# Fitting a nanobody to a fungal Nse4 surface

Oily side chains gain from being covered, while charged ones lose the company of water and need a new partner. A binder must serve both on this target, non-structural maintenance of chromosomes element 4 (Nse4) from Suillus, or possibly one domain of it. The binder here is a nanobody of 124 residues. None of the designs has been made or assayed, so all structures and outcomes are computed predictions.

Target sequence: MFLCSVTQIHRIVCEEVIINLFNLVINPHSFGQSVENIYYLTFLINDGVCGMDFTEEGEPVICDSVVCLESCLDDGSRGIDNNCQQMLEFDMATWRRAIEVFNITHSVIPHRL

Starting nanobody: QVQLQESGGGLVQAGGSLRLSCAASGRSISTYNVGWFRQAPGKEREFVAAVFASGGRTYYADSVKGRFTISRDNAKNTVFLQMNSLKPEDTAVYYCAGHDPEDYSGSGYLSIYWGKGTQVTVSS

The predicted pose of the binder on its target:
Amino acid sequence: MFLCSVTQIHRIVCEEVIINLFNLVINPHSFGQSVENIYYLTFLINDGVCGMDFTEEGEPVICDSVVCLESCLDDGSRGIDNNCQQMLEFDMATWRRAIEVFNITHSVIPHRL
Amino acid sequence: QVQLQESGGGLVQAGGSLRLSCAASGRSISTYNVGWFRQAPGKEREFVAAVFASGGRTYYADSVKGRFTISRDNAKNTVFLQMNSLKPEDTAVYYCAGHDPEDYSGSGYLSIYWGKGTQVTVSS
């Protein structure tokens, strides 16, 4: 069940093609599940399955590596590892602020009871 | 352990068509997500089109939407890029790249495989 979480997140990213980072990972009904979602996403990014990019407006988005090739893997000269590190520093205050700022009303990754 | 090889490039007049192939050997790419990228001299590599294994979804850069069609033929182990209404600004080396998202869960390491590129030149 939990072992399918990485595959489920990747499937959602592929179905959406490009999806806002916070819309993907934030569960407005559970801080704990939001942290879990971020953890699995950093795994996908670090392994090069997904990438993170920014829109012209500066919005962070996630897509499959065949659309965007940015990853947390580092050749020693890029700051991609910093993006993964910042995602892991997610706390409850940040969670509440992200819900407000991005108007998050539902969880794209299904809520578990 | 998959090797990708592009073919079908060449010289064509503006308004013409070309069909690029990304042929795979070593493993079936039926479960692969595959994308096309291009790079013109002195420019950054840019995304062109992608086809996803799950659901067969496709996605296109705005600059090629409506003119290019990506498709997959699993029997030939090949992904195609049909390029119509070509413009001089489409001139570039075209690369295919892909990975198997299912390989992720079994190995603990995923790789993105790249072809060596095929030149497309569109003359006016």
């Amino acid at each position: 069940m939990f072992l399918c979480s990485v595959t489920q997140i990747h499937r959602i990213v592929c179905e959406e093609v490009i999806i806002n980072l916070f819309n993907l990972v934030i569960n407005p009904h559970s801080f704990g599940q939001s942290v879990e979602n971020i953890y699995y996403l950093t795994f996908l990014i670090n392994d090069g399955v997904c990438g993170m990019d920014f829109t012209e407006e500066g919005e962070p988005v996630i897509c499959d590596s065949v659309v965007c090739l940015e990853s947390c893997l580092d050749d020693g000269s890029r700051g991609i590892d910093n993006n993964c590190q910042q995602m892991l520093e997610f706390d409850m205050a940040t969670w509440r602020r992200a819900i407000e700022v991005f108007n998050i009303t539902h969880s794209v990754i299904p809520h578990r009871l | 352990q998959v090797q990708l090889q592009e073919s079908g490039g060449g010289l064509v007049q503006a308004g013409g068509s070309l069909r690029l192939s990304c042929a795979a050997s070593g493993r079936s790419i039926s479960t692969y997500n595959v994308g096309w990228f291009r790079q013109a001299p002195g420019k950054e590599r840019e995304f062109v089109a992608a086809v996803f294994a799950s659901g067969g979804r496709t996605y296109y850069a705005d600059s090629v939407k409506g003119r290019f069609t990506i498709s997959r033929d699993n029997a030939k182990n090949t992904v195609f890029l049909q390029m119509n209404s070509l413009k001089p600004e489409d001139t570039a080396v075209y690369y295919c790249a892909g990975h198997d998202p299912e390989d992720y869960s079994g190995s603990g390491y995923l790789s993105i495989y790249w072809g060596k590129g095929t030149q497309v030149t569109v003359s006016s």

The target's site mixes hydrophobic residues, including L44, V49, V66, V67 and L69, with polar and charged ones, including H10, R11, E15, D47 and D64. Numbering is sequential along each chain and follows no antibody scheme. Each candidate makes a single substitution in the incumbent, the best nanobody so far, and is compared with it.

## 1. L110F

Problem: What happens when a leucine in the binding loop CDR3 becomes phenylalanine?

Solution: L110F is predicted to bind better and becomes the incumbent. The leucine rests on target V49, whereas the ring covers G48 as well. Binder F52 also gains target V17, while binder H99 loses V49. The wider coverage may contribute.

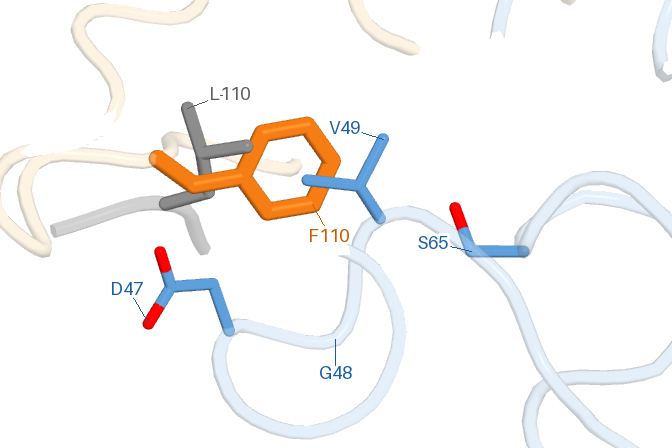
L110F near target D47, G48, V49 and S65, with the old side chain gray, the new one orange and target residues blue. These views use one predicted model apiece and draw its polar contacts as dashes; some don't hold up in repeat predictions, and the text doesn't count them.

## 2. N33S

Problem: Can serine stand in for asparagine in CDR1?

Solution: N33S scores far below the incumbent and is dropped. The asparagine lies against target V66, and in the starting design it also hydrogen-bonds to target D64. Serine may be too short for these roles, though the candidate has no reliable pose to inspect.

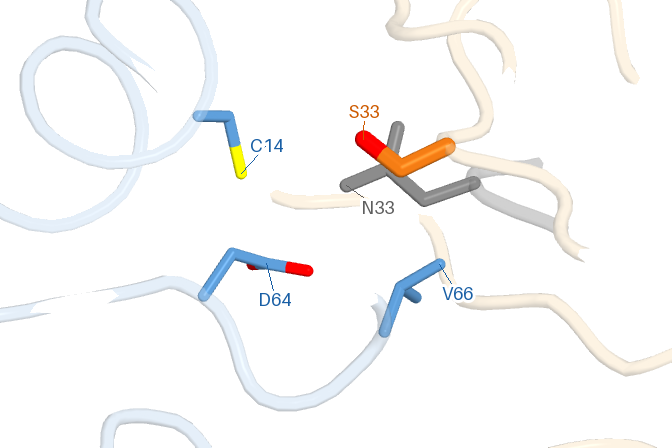
N33S with target C14, D64 and V66.

## 3. R57Y

Problem: How does tyrosine fare in place of a CDR2 arginine?

Solution: The substitution is predicted to be very harmful, so R57 stays. Arginine lies along target E15 and donates a hydrogen bond to its backbone. Tyrosine lacks that flexible reach and positive charge, which may be why the model cannot place this candidate with confidence.

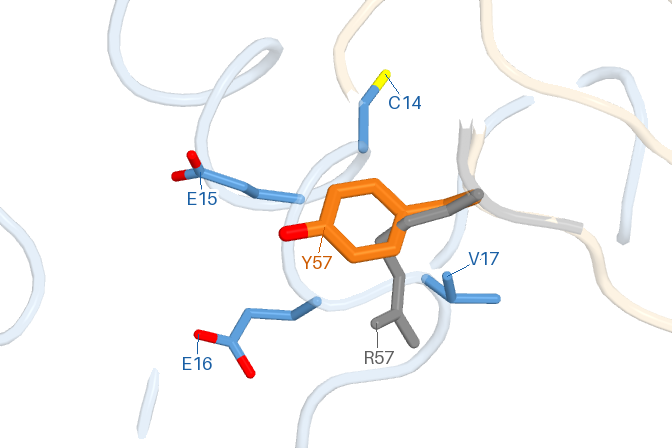
R57Y laid onto the earlier pose, beside target C14, E15, E16 and V17.

## 4. H99F

Problem: Is one ring as good as another at this CDR3 position?

Solution: H99F ranks far worse and is set aside. Histidine both touches and hydrogen-bonds to target D64. Phenylalanine has no donor in its ring and would probably cover the carboxylate without satisfying it. No dependable complex emerges.

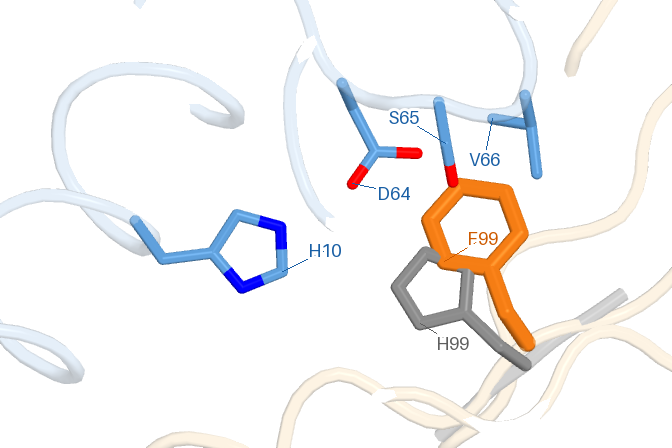
H99F laid onto the earlier pose, near target H10, D64, S65 and V66.

## 5. P101G

Problem: What follows when a CDR3 proline becomes glycine?

Solution: The change is computed to be strongly unfavorable, and P101 remains. Proline only grazes target H10, so direct contact hardly explains why the pose becomes uncertain. Its ring restricts the backbone and may hold the loop in a shape that flexible glycine cannot maintain.

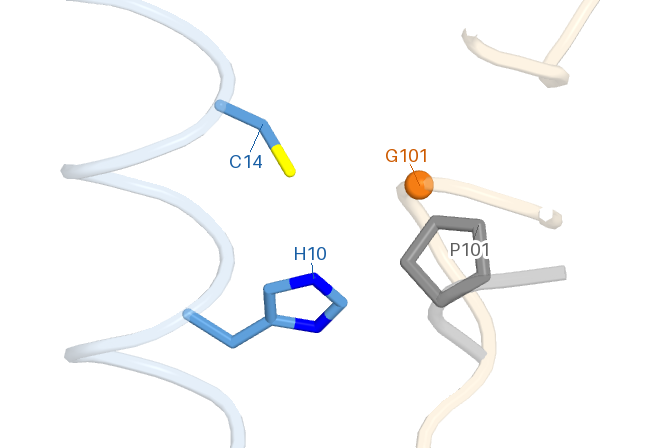
P101G with target H10 and C14.

## 6. I112L

Problem: Does swapping a CDR3 isoleucine for its isomer matter?

Solution: I112L is predicted to be helpful and joins L110F in the incumbent. Isoleucine brushes target G48, S65 and L69, while leucine settles against S65. Binder H99 also regains target V49. Moving the branch farther from the backbone seems to give a closer fit.

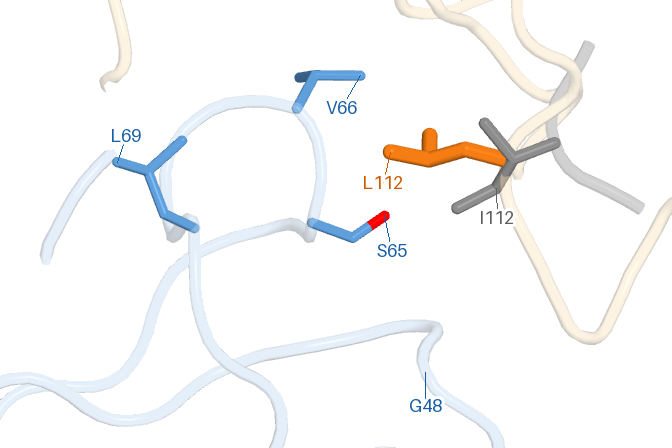
I112L among target G48, S65, V66 and L69.

## 7. S111G

Problem: What is the effect of removing a serine side chain from CDR3?

Solution: S111G is predicted to bind much worse and is not kept. Serine lightly touches target D47 and G48, and glycine is just as loosely placed by D47 and V49. Elsewhere, binder R57 loses a hydrogen bond to the backbone of target C14, and binder H99 leaves V49. A looser loop may be shifting the wider interface.

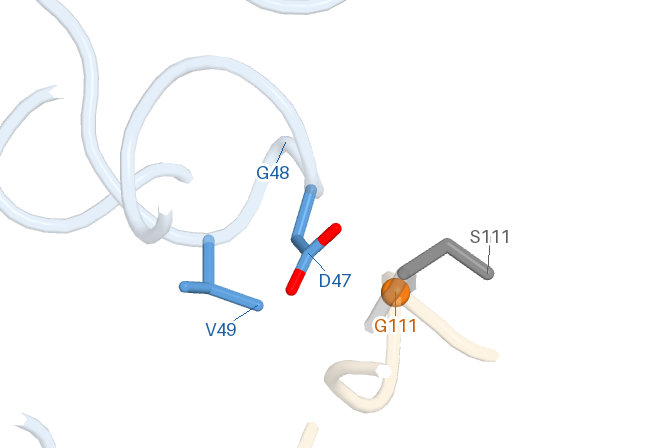
S111G beside target D47, G48 and V49.

## 8. G98D

Problem: How does aspartate do in place of glycine at the base of CDR3?

Solution: This candidate scores far below the incumbent, which keeps G98. The glycine sits at the edge of contact with target V66. Aspartate would bring bulk and charge next to that oily side chain, a plausible reason that no trustworthy pose is found.

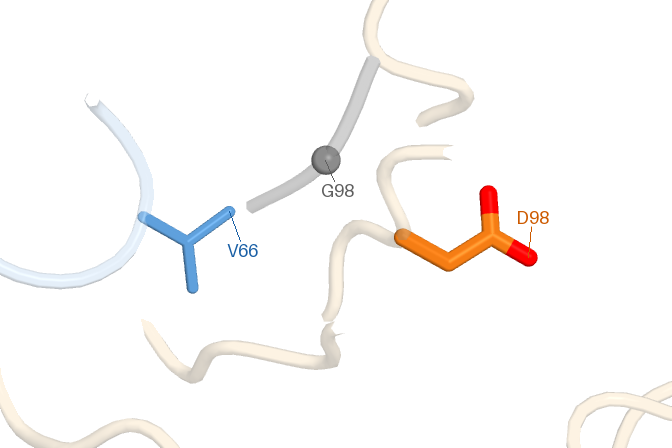
G98D next to target V66.

## 9. A50V

Problem: What does a slightly larger hydrophobic residue do in CDR2?

Solution: A50V is computed to be highly unfavorable and is discarded. Alanine meets target V66, and valine reaches V67 too, but the salt bridge from binder E102 to target R11 disappears. The added bulk may nudge the partners out of register, so extra local contact need not improve the whole.

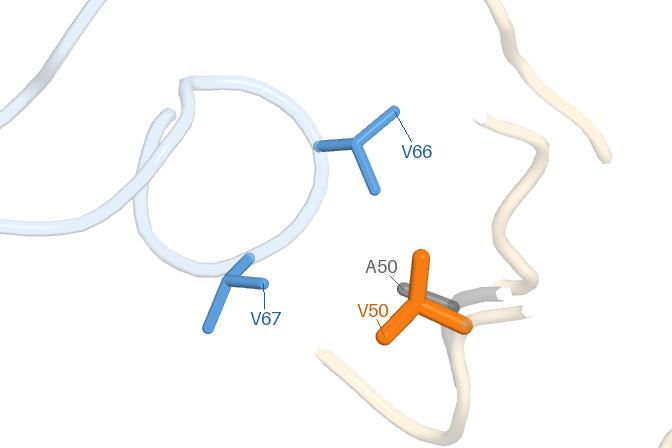
A50V with target V66 and V67.

## 10. R57F

Problem: What if the CDR2 arginine becomes phenylalanine?

Solution: R57F ranks worse, and arginine is retained. The ring still lies on target E15 but cannot make arginine's hydrogen bonds to the backbone of C14 and E15. Binder Y104 gains target L44, while binder H99 loses target V49. Both aromatic replacements suggest that arginine's reach and polar tip matter, though the contacts do not explain why tyrosine fares worse still.

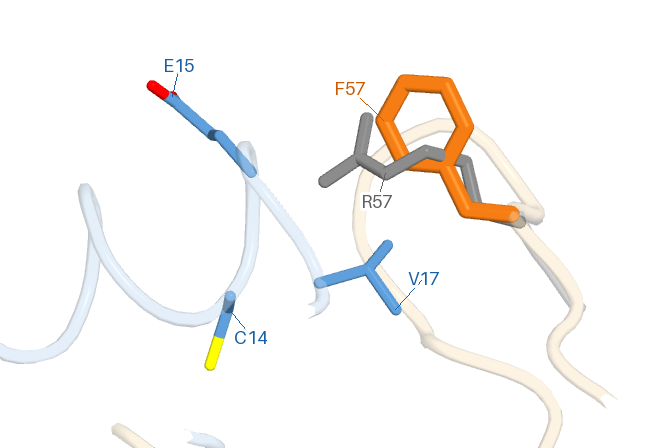
R57F alongside target C14, E15 and V17.

## 11. F52L

Problem: Can leucine do the job of a CDR2 phenylalanine?

Solution: F52L is predicted to be severely harmful, so F52 stays. The ring spans target C14, V17, D64, V66 and V67, linking stretches far apart in sequence. Leucine is hydrophobic too, but probably lacks the breadth to bridge them, and its binding mode is left unresolved.

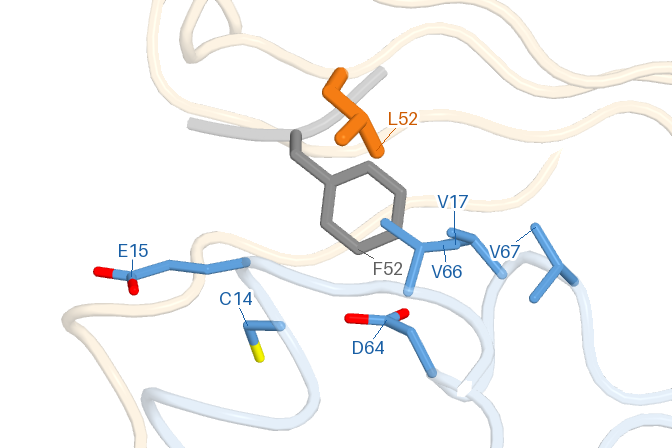
F52L amid target C14, E15, V17, D64, V66 and V67.

## 12. S111I

Problem: How does isoleucine compare with serine at this CDR3 position?

Solution: S111I ranks far worse and goes no further. Serine only skims target D47 and G48, yet replacing it leaves no credible pose. Since glycine also does badly, crowding cannot be the whole story. Serine's small, polar side chain may support the loop's shape.

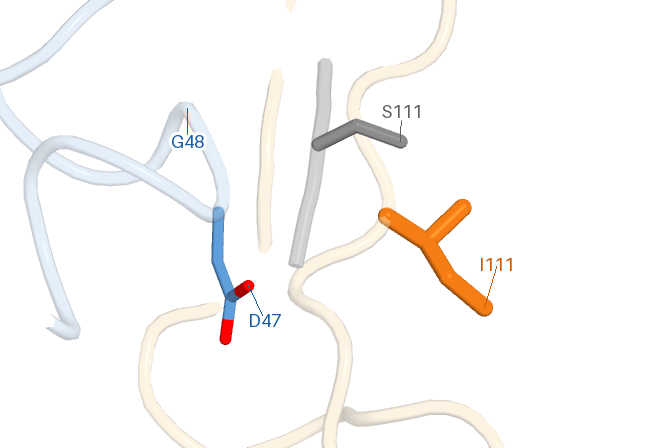
S111I laid onto the earlier pose, near target D47 and G48.

## 13. G35F

Problem: What happens when a CDR1 glycine acquires an aromatic ring?

Solution: G35F is predicted to bind far worse, and glycine stays. Even without a side chain, this position just reaches target V66. A ring would likely intrude on the valine's space, although the modelled complex is too uncertain to show a clash.

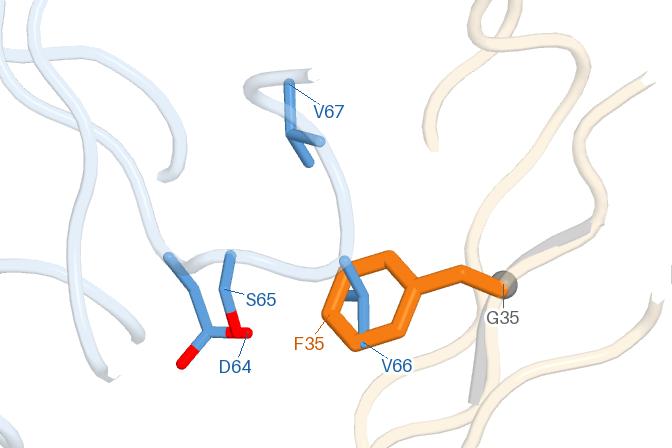
G35F laid onto the earlier pose, by target D64, S65, V66 and V67.

## 14. P101D

Problem: How does aspartate perform in place of the CDR3 proline?

Solution: P101D scores far below the incumbent and is rejected. Aspartate could in principle pair with target H10, which proline scarcely contacts, but no convincing pose results. Like glycine, it gives up proline's backbone restraint, a possible common cause.

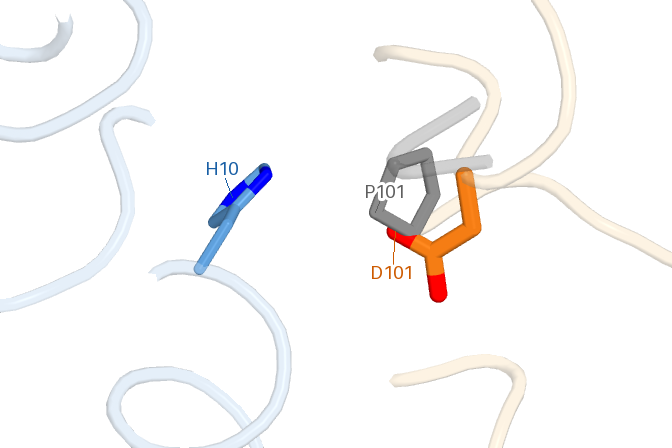
P101D laid onto the earlier pose, beside target H10.

## 15. F110N

Problem: What does a small amide do in place of the CDR3 phenylalanine?

Solution: F110N is predicted to be harmless but no better, so F110 is kept. In this comparison the ring rests on target D47, while asparagine rests on target V49. Binder R57 loses its hydrogen bond to the backbone of target C14. The tie suggests that this position does not strictly need a large hydrophobic group.

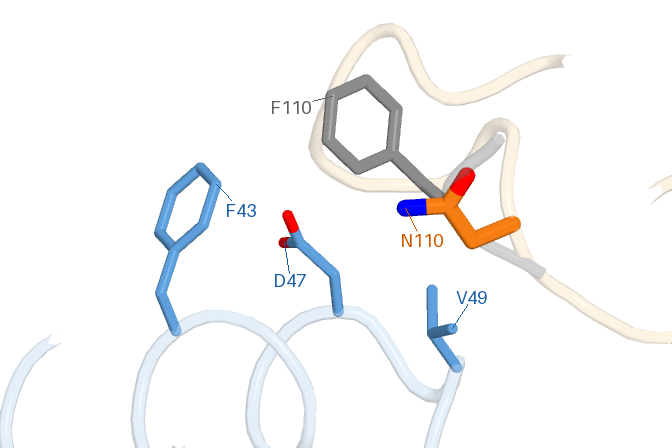
F110N with target F43, D47 and V49.

## 16. S105Y

Problem: What comes of exchanging another CDR3 serine for tyrosine?

Solution: S105Y is predicted to bind far better and becomes the incumbent. Serine has no lasting contact with the target. Tyrosine lies across target T7, H10 and R11 and hydrogen-bonds to H10, so a ring with a polar tip seems well suited to this helix face. Binder R57, H99 and P101 also gain packing on target V17, D64 and H10, respectively, while binder H99 loses target V49 and binder L112 loses target S65.

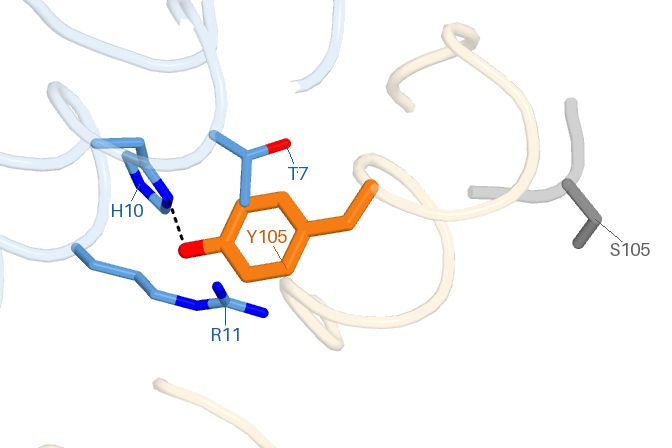
S105Y with target T7, H10 and R11, the old binder laid onto the new pose.

## 17. F110L

Problem: With L112 and Y105 present, how does the original CDR3 leucine fare?

Solution: F110L is computed to be unfavorable, so phenylalanine stays. The ring covers target G48 and V49, whereas leucine only brushes D47 and V49. Binder H99 and L112 recover target V49 and S65, but binder Y104 loses target L44 and V49, and binder Y105 loses target T7. Position 110 may influence how those tyrosines sit, although the contacts do not explain why asparagine can match phenylalanine when leucine cannot.

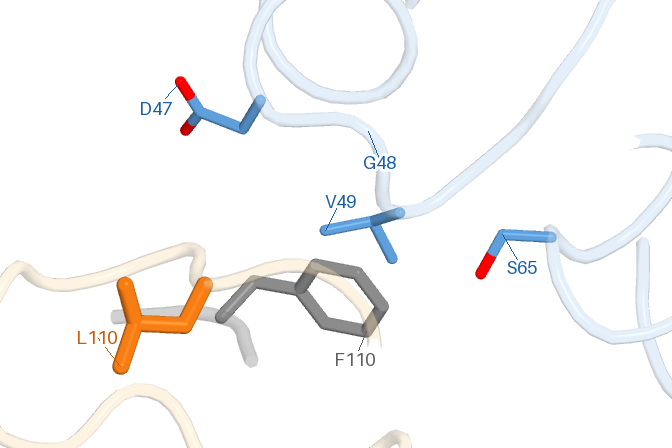
F110L near target D47, G48, V49 and S65.

## What the predictions favor

The best design carries L110F, I112L and S105Y. It ranks far better than the start, and its interface is predicted with confidence.

Final nanobody: QVQLQESGGGLVQAGGSLRLSCAASGRSISTYNVGWFRQAPGKEREFVAAVFASGGRTYYADSVKGRFTISRDNAKNTVFLQMNSLKPEDTAVYYCAGHDPEDYYGSGYFSLYWGKGTQVTVSS

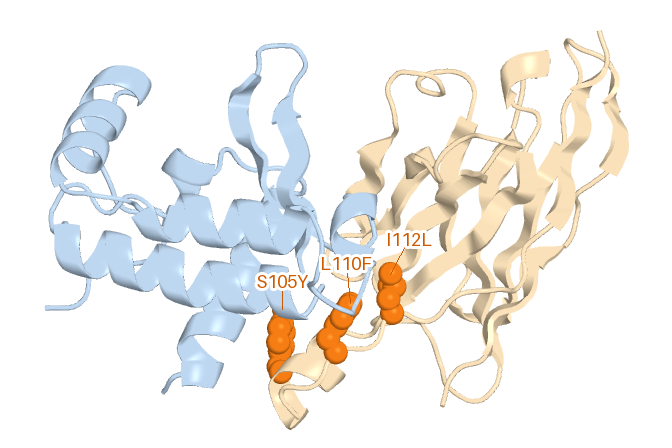
The whole final complex, with the target pale blue, the binder pale orange and the side chains that differ from the start as orange spheres.

The predictions favor broad aromatic cover for the target's hydrophobic patch at V17, I18, V66, V67 and L69. Binder F37, F47, F52, Y59 and W114 provide it, though only F52 is varied here. Close to target V66, they favor leaving room, with glycine at binder positions 35 and 98 and alanine at 50.

The target's polar groups call for partners. Binder N33 and H99 hydrogen-bond to target D64, and binder R57 to the backbone of target E15. Binder Y104 bonds to target D47 and E102 pairs with target R11, though neither is varied. The largest predicted gain comes from tyrosine at binder position 105, facing target T7, H10 and R11.

Elsewhere in CDR3, the predictions favor proline at 101, serine at 111, leucine at 112, and phenylalanine over leucine at 110, where asparagine is also tolerated. They argue against crowding target V66, shrinking binder N33 or F52, trading the donors H99 and R57 for the aromatics tried, and assuming that a residue with little target contact is free to change.